Nanobody designs against a UrcA family protein from Kordiimonadales

Target sequence: MKRSTFAFALLAVSLGAVPAAAENCGEPPLTVPSIPGDGGALTTDELRDARDTVIAYSNSVDAYLACMDERMVKLSPYMTKDQYARWTEDSNALHDGRRDLQIKLNEAIRAYRRAQG

Starting nanobody, numbered sequentially rather than by an antibody scheme: EVQLLESGGGLVQPGGSLRLSCAASGRDLFIDEMGWFRQAPGKGREFVATIRRSGGSTYYGDSVKGRFTISRDNSKNTAYLQMNSLRAEDTAVYYCAAFPWVDPSIDRLKEVDYWGQGTQVTVSS

Co-folded model of the target and the binder:
């Protein structure tokens, strides 16, 4: 089976890995997109594109987490401690990545403002 | 740069109502939210309510949900906070705030770019 972050391995049950059928939610969006760090060097359009990237990533995290919350009601009685720990780690990484990306965007906006002076 | 001017504070009896206004002037292309925080004596600033310019989405602190309503008049660049069923614990200085788009899961206080000077609301018990 293709390993997709323990894609519904709980359907495979006895082994503790999550198989592809569990991928109703898809892969967790753990890869945080890049945005430019030097907002002072950006055009207005480039900064808008960075904002749109952050918003799109945030929406993908929300969609994944909402889907996984529903699945966890069904899956939690069958999960091993390791599977649950990894889901918790992925969830925490998504929250942290989204927060850090938001902070970076807002710092870029502040640098852009300073450069407009 | 954006300047925020609050008005509408005052003294009110418990159970009463007040309406706060926050007029914004100046320009900042990346400000998308306006709202209120409040600070009671001896406490930190607490999130009260915010409204997004785009789409008009509103968010409320748990202690005010159901009693306070935030709205916006884009033609006047002004946000309003309707405060109903006021209680003694609502006594505070209310600060208007403006900030960029912020994910709902993020602490808005740390992302505020512009603050007003504050308006006192006192609910006498």

All structures and outcomes here are computed predictions, and none rests on a measured affinity.

Variant 1. Versus the starting design, our first incumbent, the F30→L variant is predicted to be the weaker binder. In the incumbent, F30 of CDR1 rests against the target's T44, L47, R48, I109 and Y112. Leucine keeps the hydrophobic character but is smaller and has no ring, so it may fill this site less well. The variant cannot be placed on the target with confidence, which leaves its contacts unknown.

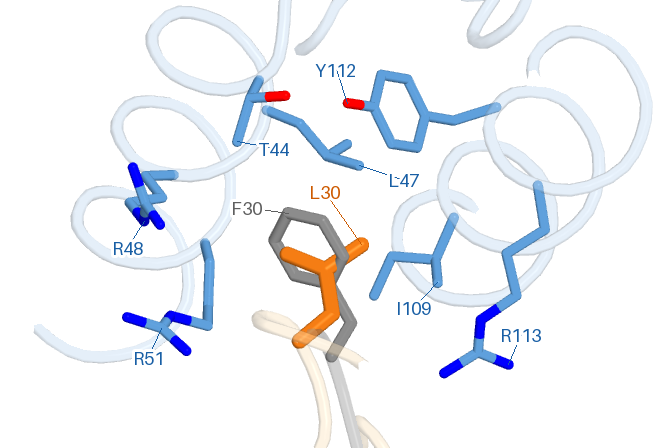
The binder's F30→L change near target L47, R48, I109 and Y112, with the old side chain in gray, the new one in orange and target residues in blue. Throughout, dashed lines are the polar contacts of just the one model drawn; the description keeps to bonds found in a majority of the models.

Variant 2. If we introduce F30→M, we can expect looser binding. Methionine is long and flexible enough to adapt to many hydrophobic sites, yet it also yields no reliable pose. Hydrophobicity alone seems insufficient here, and the flat, rigid face of phenylalanine may matter.

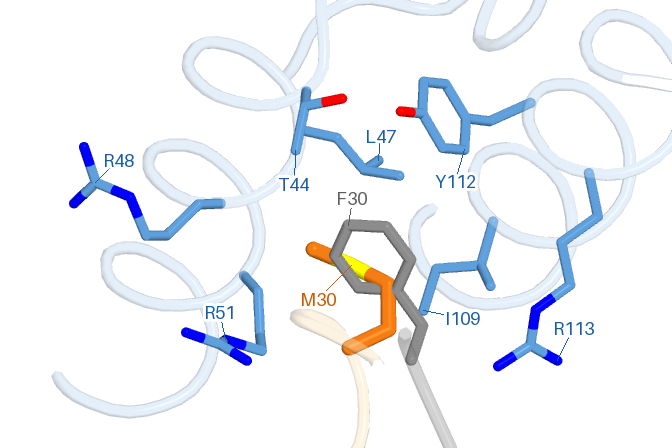
The binder's F30→M change, with target T44, L47, R48, I109 and Y112.

Variant 3. The prediction for F30→N is greatly impaired binding. Asparagine puts a small polar amide where the ring met the target's L47, I109 and Y112. The pose is again uncertain, but losing both bulk and nonpolar surface plausibly explains the larger penalty. F30 stays.

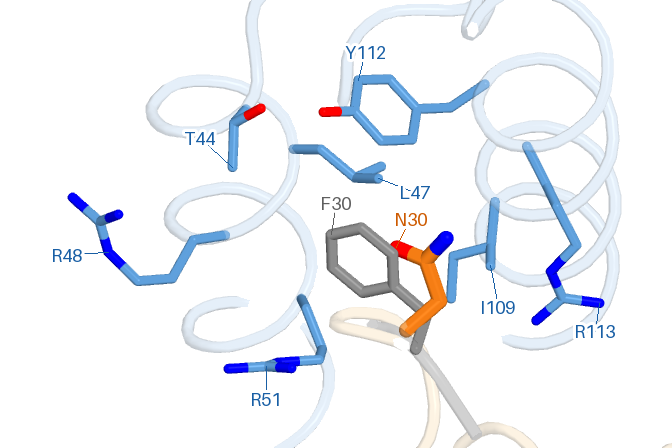
The binder's F30→N change, with target T44, L47, R48, I109 and Y112.

Variant 4. Versus the incumbent, the Y114→L variant probably binds more weakly in the model. This CDR3 tyrosine only grazes the target's R113, and the leucine version has no dependable placement. So slight a contact does not explain the loss, and the tyrosine may also help support its own loop.

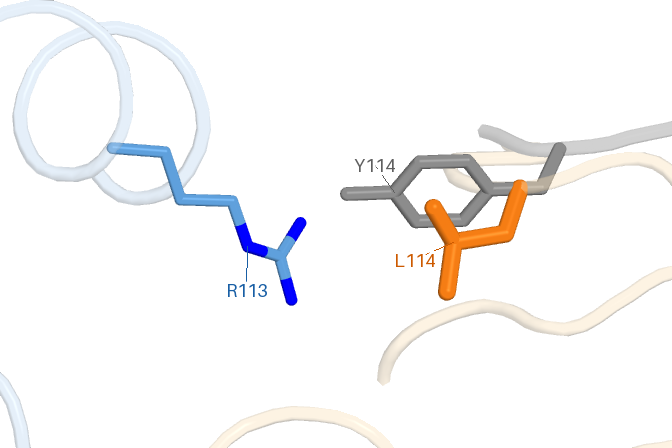
The binder's Y114→L change beside target R113.

Variant 5. With V102→L, the model predicts tighter binding. The CDR3 valine hardly reaches the target's Q102, whereas leucine, one carbon longer, packs against it. The added reach probably accounts for the gain, even though the binder's P100 loses its contact with target N106. L102 is carried forward in the new incumbent.

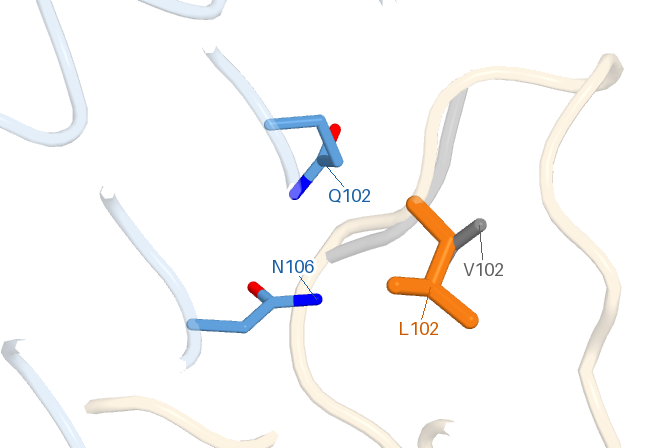
The binder's V102→L change, with target Q102 and N106.

Variant 6. The prediction for F30→Y is severely impaired binding. The incumbent's phenylalanine lies against target L47, R48, I109 and Y112, and tyrosine adds only a hydroxyl to it. No trustworthy pose emerges to show the cause, but that group may crowd the site or be costly to remove from water.

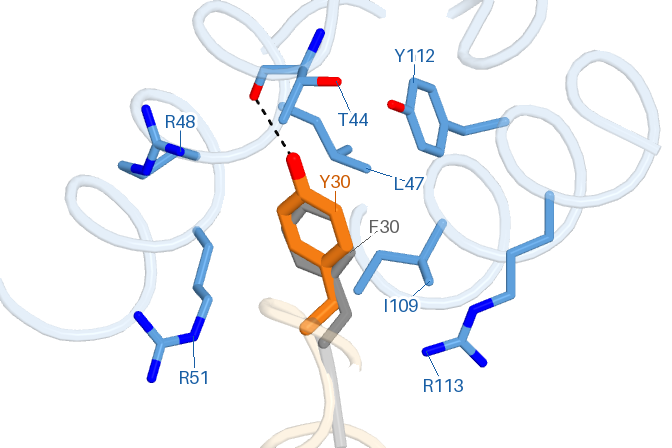
The binder's F30→Y change, with target L47, R48, I109 and Y112.

Variant 7. Versus the incumbent, the I106→Y variant is predicted to bind about equally well. The CDR3 isoleucine contacts target R99 and Q102, and tyrosine keeps both while also reaching target I103. The position evidently has room for a ring, but the extra contact brings no clear benefit. The incumbent keeps I106.

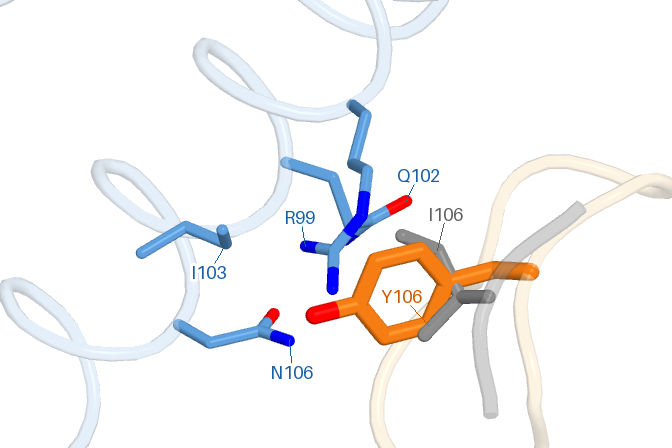
The binder's I106→Y change, with target R99, Q102, I103 and N106.

Variant 8. If we introduce Y114→G, the expected result is looser binding. The tyrosine's marginal contact with target R113 gives way to no consistent target contact at all. Glycine also makes the backbone more flexible, but since leucine loses ground too, the likelier common cause is the missing tyrosine side chain. Y114 stays.

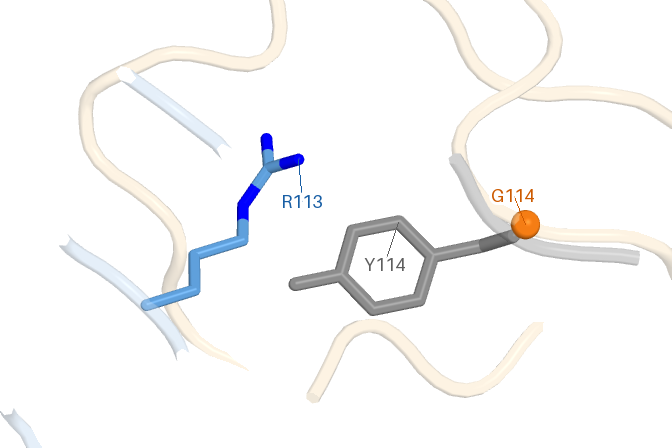
The binder's Y114→G change beside target R113.

Variant 9. The prediction for L29→E is improved binding. In CDR1, leucine only brushes the target's T44, R48 and R51, while glutamate forms a salt bridge with R48. An acid appears to make better use of this positively charged patch than a loosely placed hydrophobic group does. The binder's D103 loses its hydrogen bond to target S58, but the net result is favorable and E29 joins the incumbent.

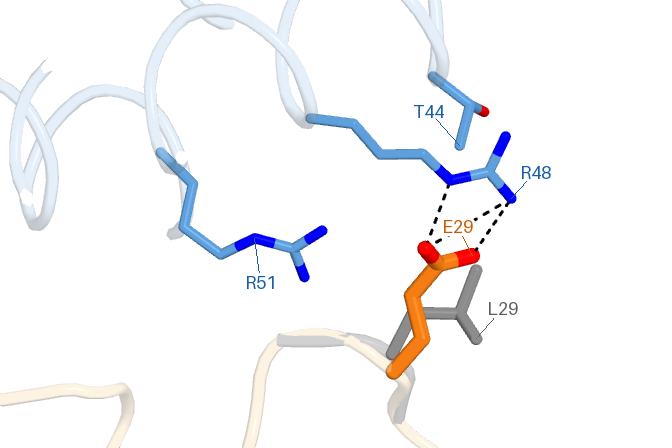
The binder's L29→E change, with target T44, R48 and R51.

Variant 10. Versus the incumbent, the D103→H variant is predicted to be much the stronger binder. The CDR3 aspartate packs against target R98 and forms a salt bridge with it. Histidine gives up that charge pair but hydrogen-bonds to, and packs against, both R98 and the target's D62, while the backbone hydrogen bond to target Q102 persists.

In the starting design, the aspartate sat close to the like charge of D62. Histidine can both donate and accept hydrogen bonds, so it probably suits a site flanked by opposite charges better than an acid does. H103 is carried forward.

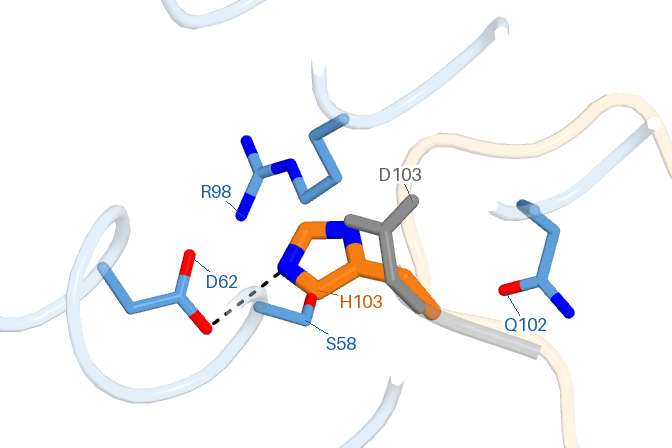
The binder's D103→H change, with target S58, D62, R98 and Q102.

Variant 11. If we introduce W101→F, we can expect far looser binding. This CDR3 tryptophan spans the target's I55, S58 and Q102, and its backbone hydrogen-bonds to Q102. Phenylalanine preserves that bond and the I55 contact, but no longer packs against S58 or Q102. A single ring seems too small to cover the same surface.

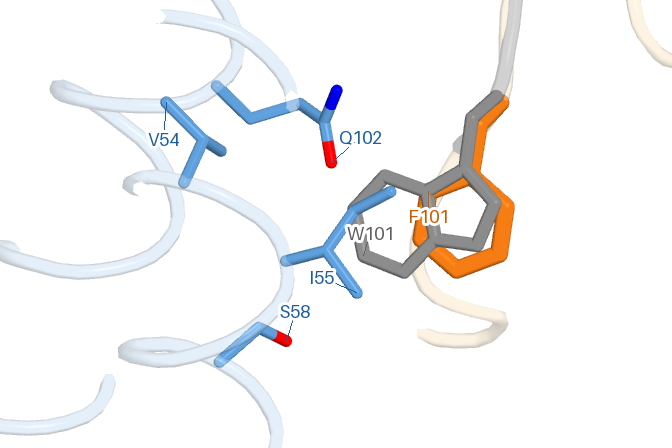
The binder's W101→F change, with target V54, I55, S58 and Q102.

Variant 12. The prediction for D113→Y is greatly impaired binding. The CDR3 aspartate forms salt bridges with the target's R110 and R113. Tyrosine packs against both arginines and target I109, and hydrogen-bonds to the backbone of target N106, but it carries no charge. These new contacts apparently cannot make up for the lost salt bridges.

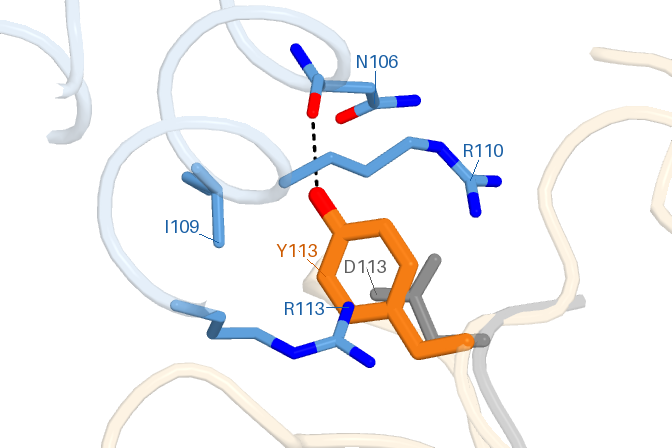
The binder's D113→Y change, with target N106, I109, R110 and R113.

Variant 13. Versus the incumbent, the W101→I variant is predicted to be a far weaker binder. Like phenylalanine, isoleucine retains the contact with target I55 and the backbone bond to target Q102, but loses the packing against S58 and Q102. CDR1 contacts also shift: E29 gains a backbone hydrogen bond with target R51, and F30 loses touch with target T44. The shared losses at position 101 suggest that tryptophan's breadth is what counts, and W101 stays.

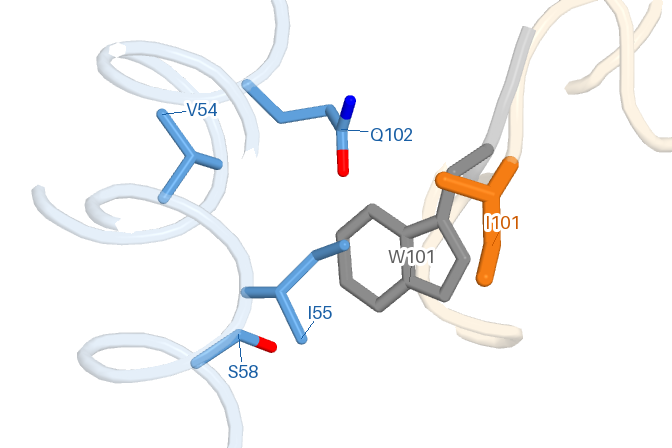
The binder's W101→I change, with target V54, I55, S58 and Q102.

Variant 14. With L102→D, the model predicts looser binding. Aspartate still packs against target Q102, as leucine does, and adds hydrogen bonds to target Q102 and N106. The binder's P100 also regains its contact with N106. These contacts do not explain the decline, though partly burying a charge without a positive partner may cost more than the hydrogen bonds return. L102 stays.

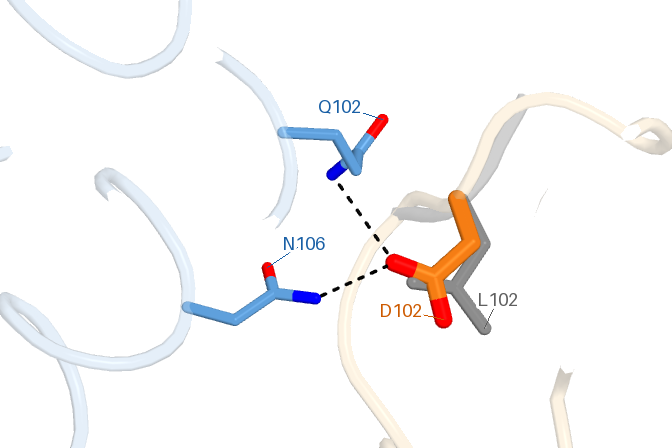
The binder's L102→D change, with target Q102 and N106.

Variant 15. The prediction for D113→R is severely impaired binding. The salt bridges to target R110 and R113 disappear, and the new arginine brings a like charge close to the target's R113. The binder's Y114, which packs against that residue in the incumbent, loses the contact as well. With both tyrosine and arginine faring badly, negative charge looks like the essential feature, and D113 stays.

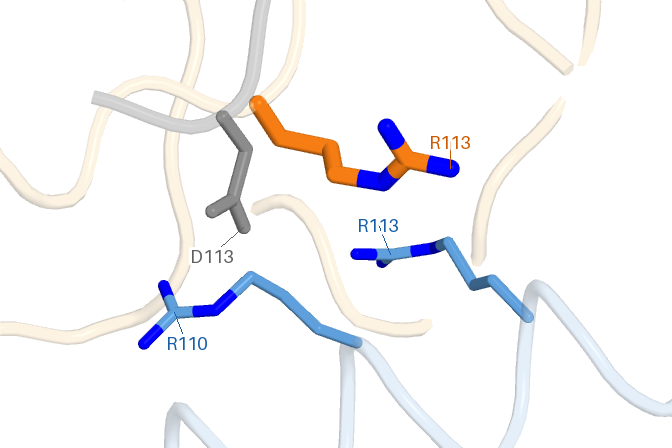
The binder's D113→R change, with target R110 and R113.

Variant 16. Versus the incumbent, which now carries E29 and H103, the F30→Y variant is predicted to be the weaker binder. The penalty is smaller than in variant 6, and this time there is a pose to read. Tyrosine keeps the ring's contacts with target L47, R48, R51, I109 and Y112, but trades packing against target T44 for a hydrogen bond to its backbone. The binder's E29 gains packing against R48 and a backbone hydrogen bond with R51. The contacts alone do not account for the loss, but the hydroxyl may cost more to bury than its bond repays. F30 stays.

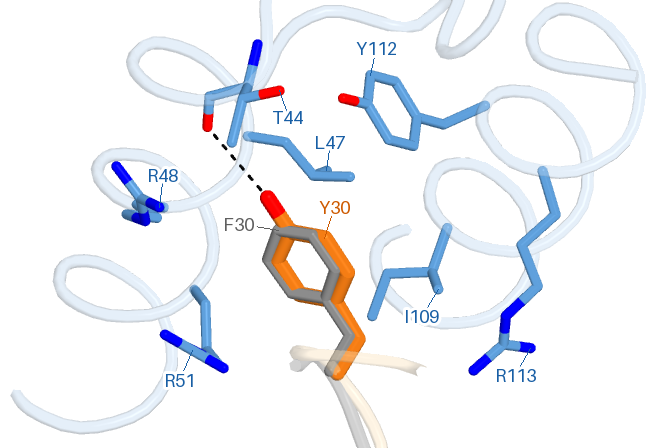
The binder's F30→Y change, with target T44, L47, R48, R51, I109 and Y112.

The best design overall is variant 10, which combines L29→E, V102→L and D103→H. It is predicted to bind far better than the starting nanobody, and its interface is modelled with confidence.

Final sequence: EVQLLESGGGLVQPGGSLRLSCAASGRDEFIDEMGWFRQAPGKGREFVATIRRSGGSTYYGDSVKGRFTISRDNSKNTAYLQMNSLRAEDTAVYYCAAFPWLHPSIDRLKEVDYWGQGTQVTVSS

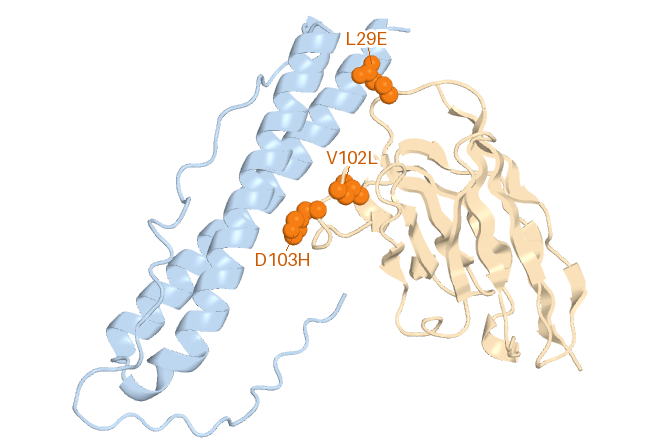
The final complex, with the target in pale blue, the binder in pale orange and the side chains that differ from the start as orange spheres.

On this helical, arginine-rich surface, the predictions favor a binder with two well-fitted aromatic anchors. Position 30 prefers phenylalanine against target T44, L47, R48, R51, I109 and Y112. Position 101 prefers tryptophan across target I55, S58 and Q102. Beside it, the predictions favor leucine at 102 against target Q102, and histidine at 103 between target D62 and R98.

Acids are favored where they face arginines: binder E29 with target R48, and binder D113 with target R110 and R113. Binder D28 and E111 form further salt bridges with target R113 and R110, respectively, though neither is varied here. Tyrosine is worth keeping at 114, where it ends up packing against and hydrogen-bonding to target R113, while position 106 accepts isoleucine or tyrosine.

The predictions argue against shrinking either anchor, adding a hydroxyl at 30, replacing Y114 with leucine or glycine, and removing or reversing the charge at 113. They also disfavor aspartate at 102, and at 103 near target D62. Extra contacts alone are a poor guide, since several variants gain them without any predicted improvement.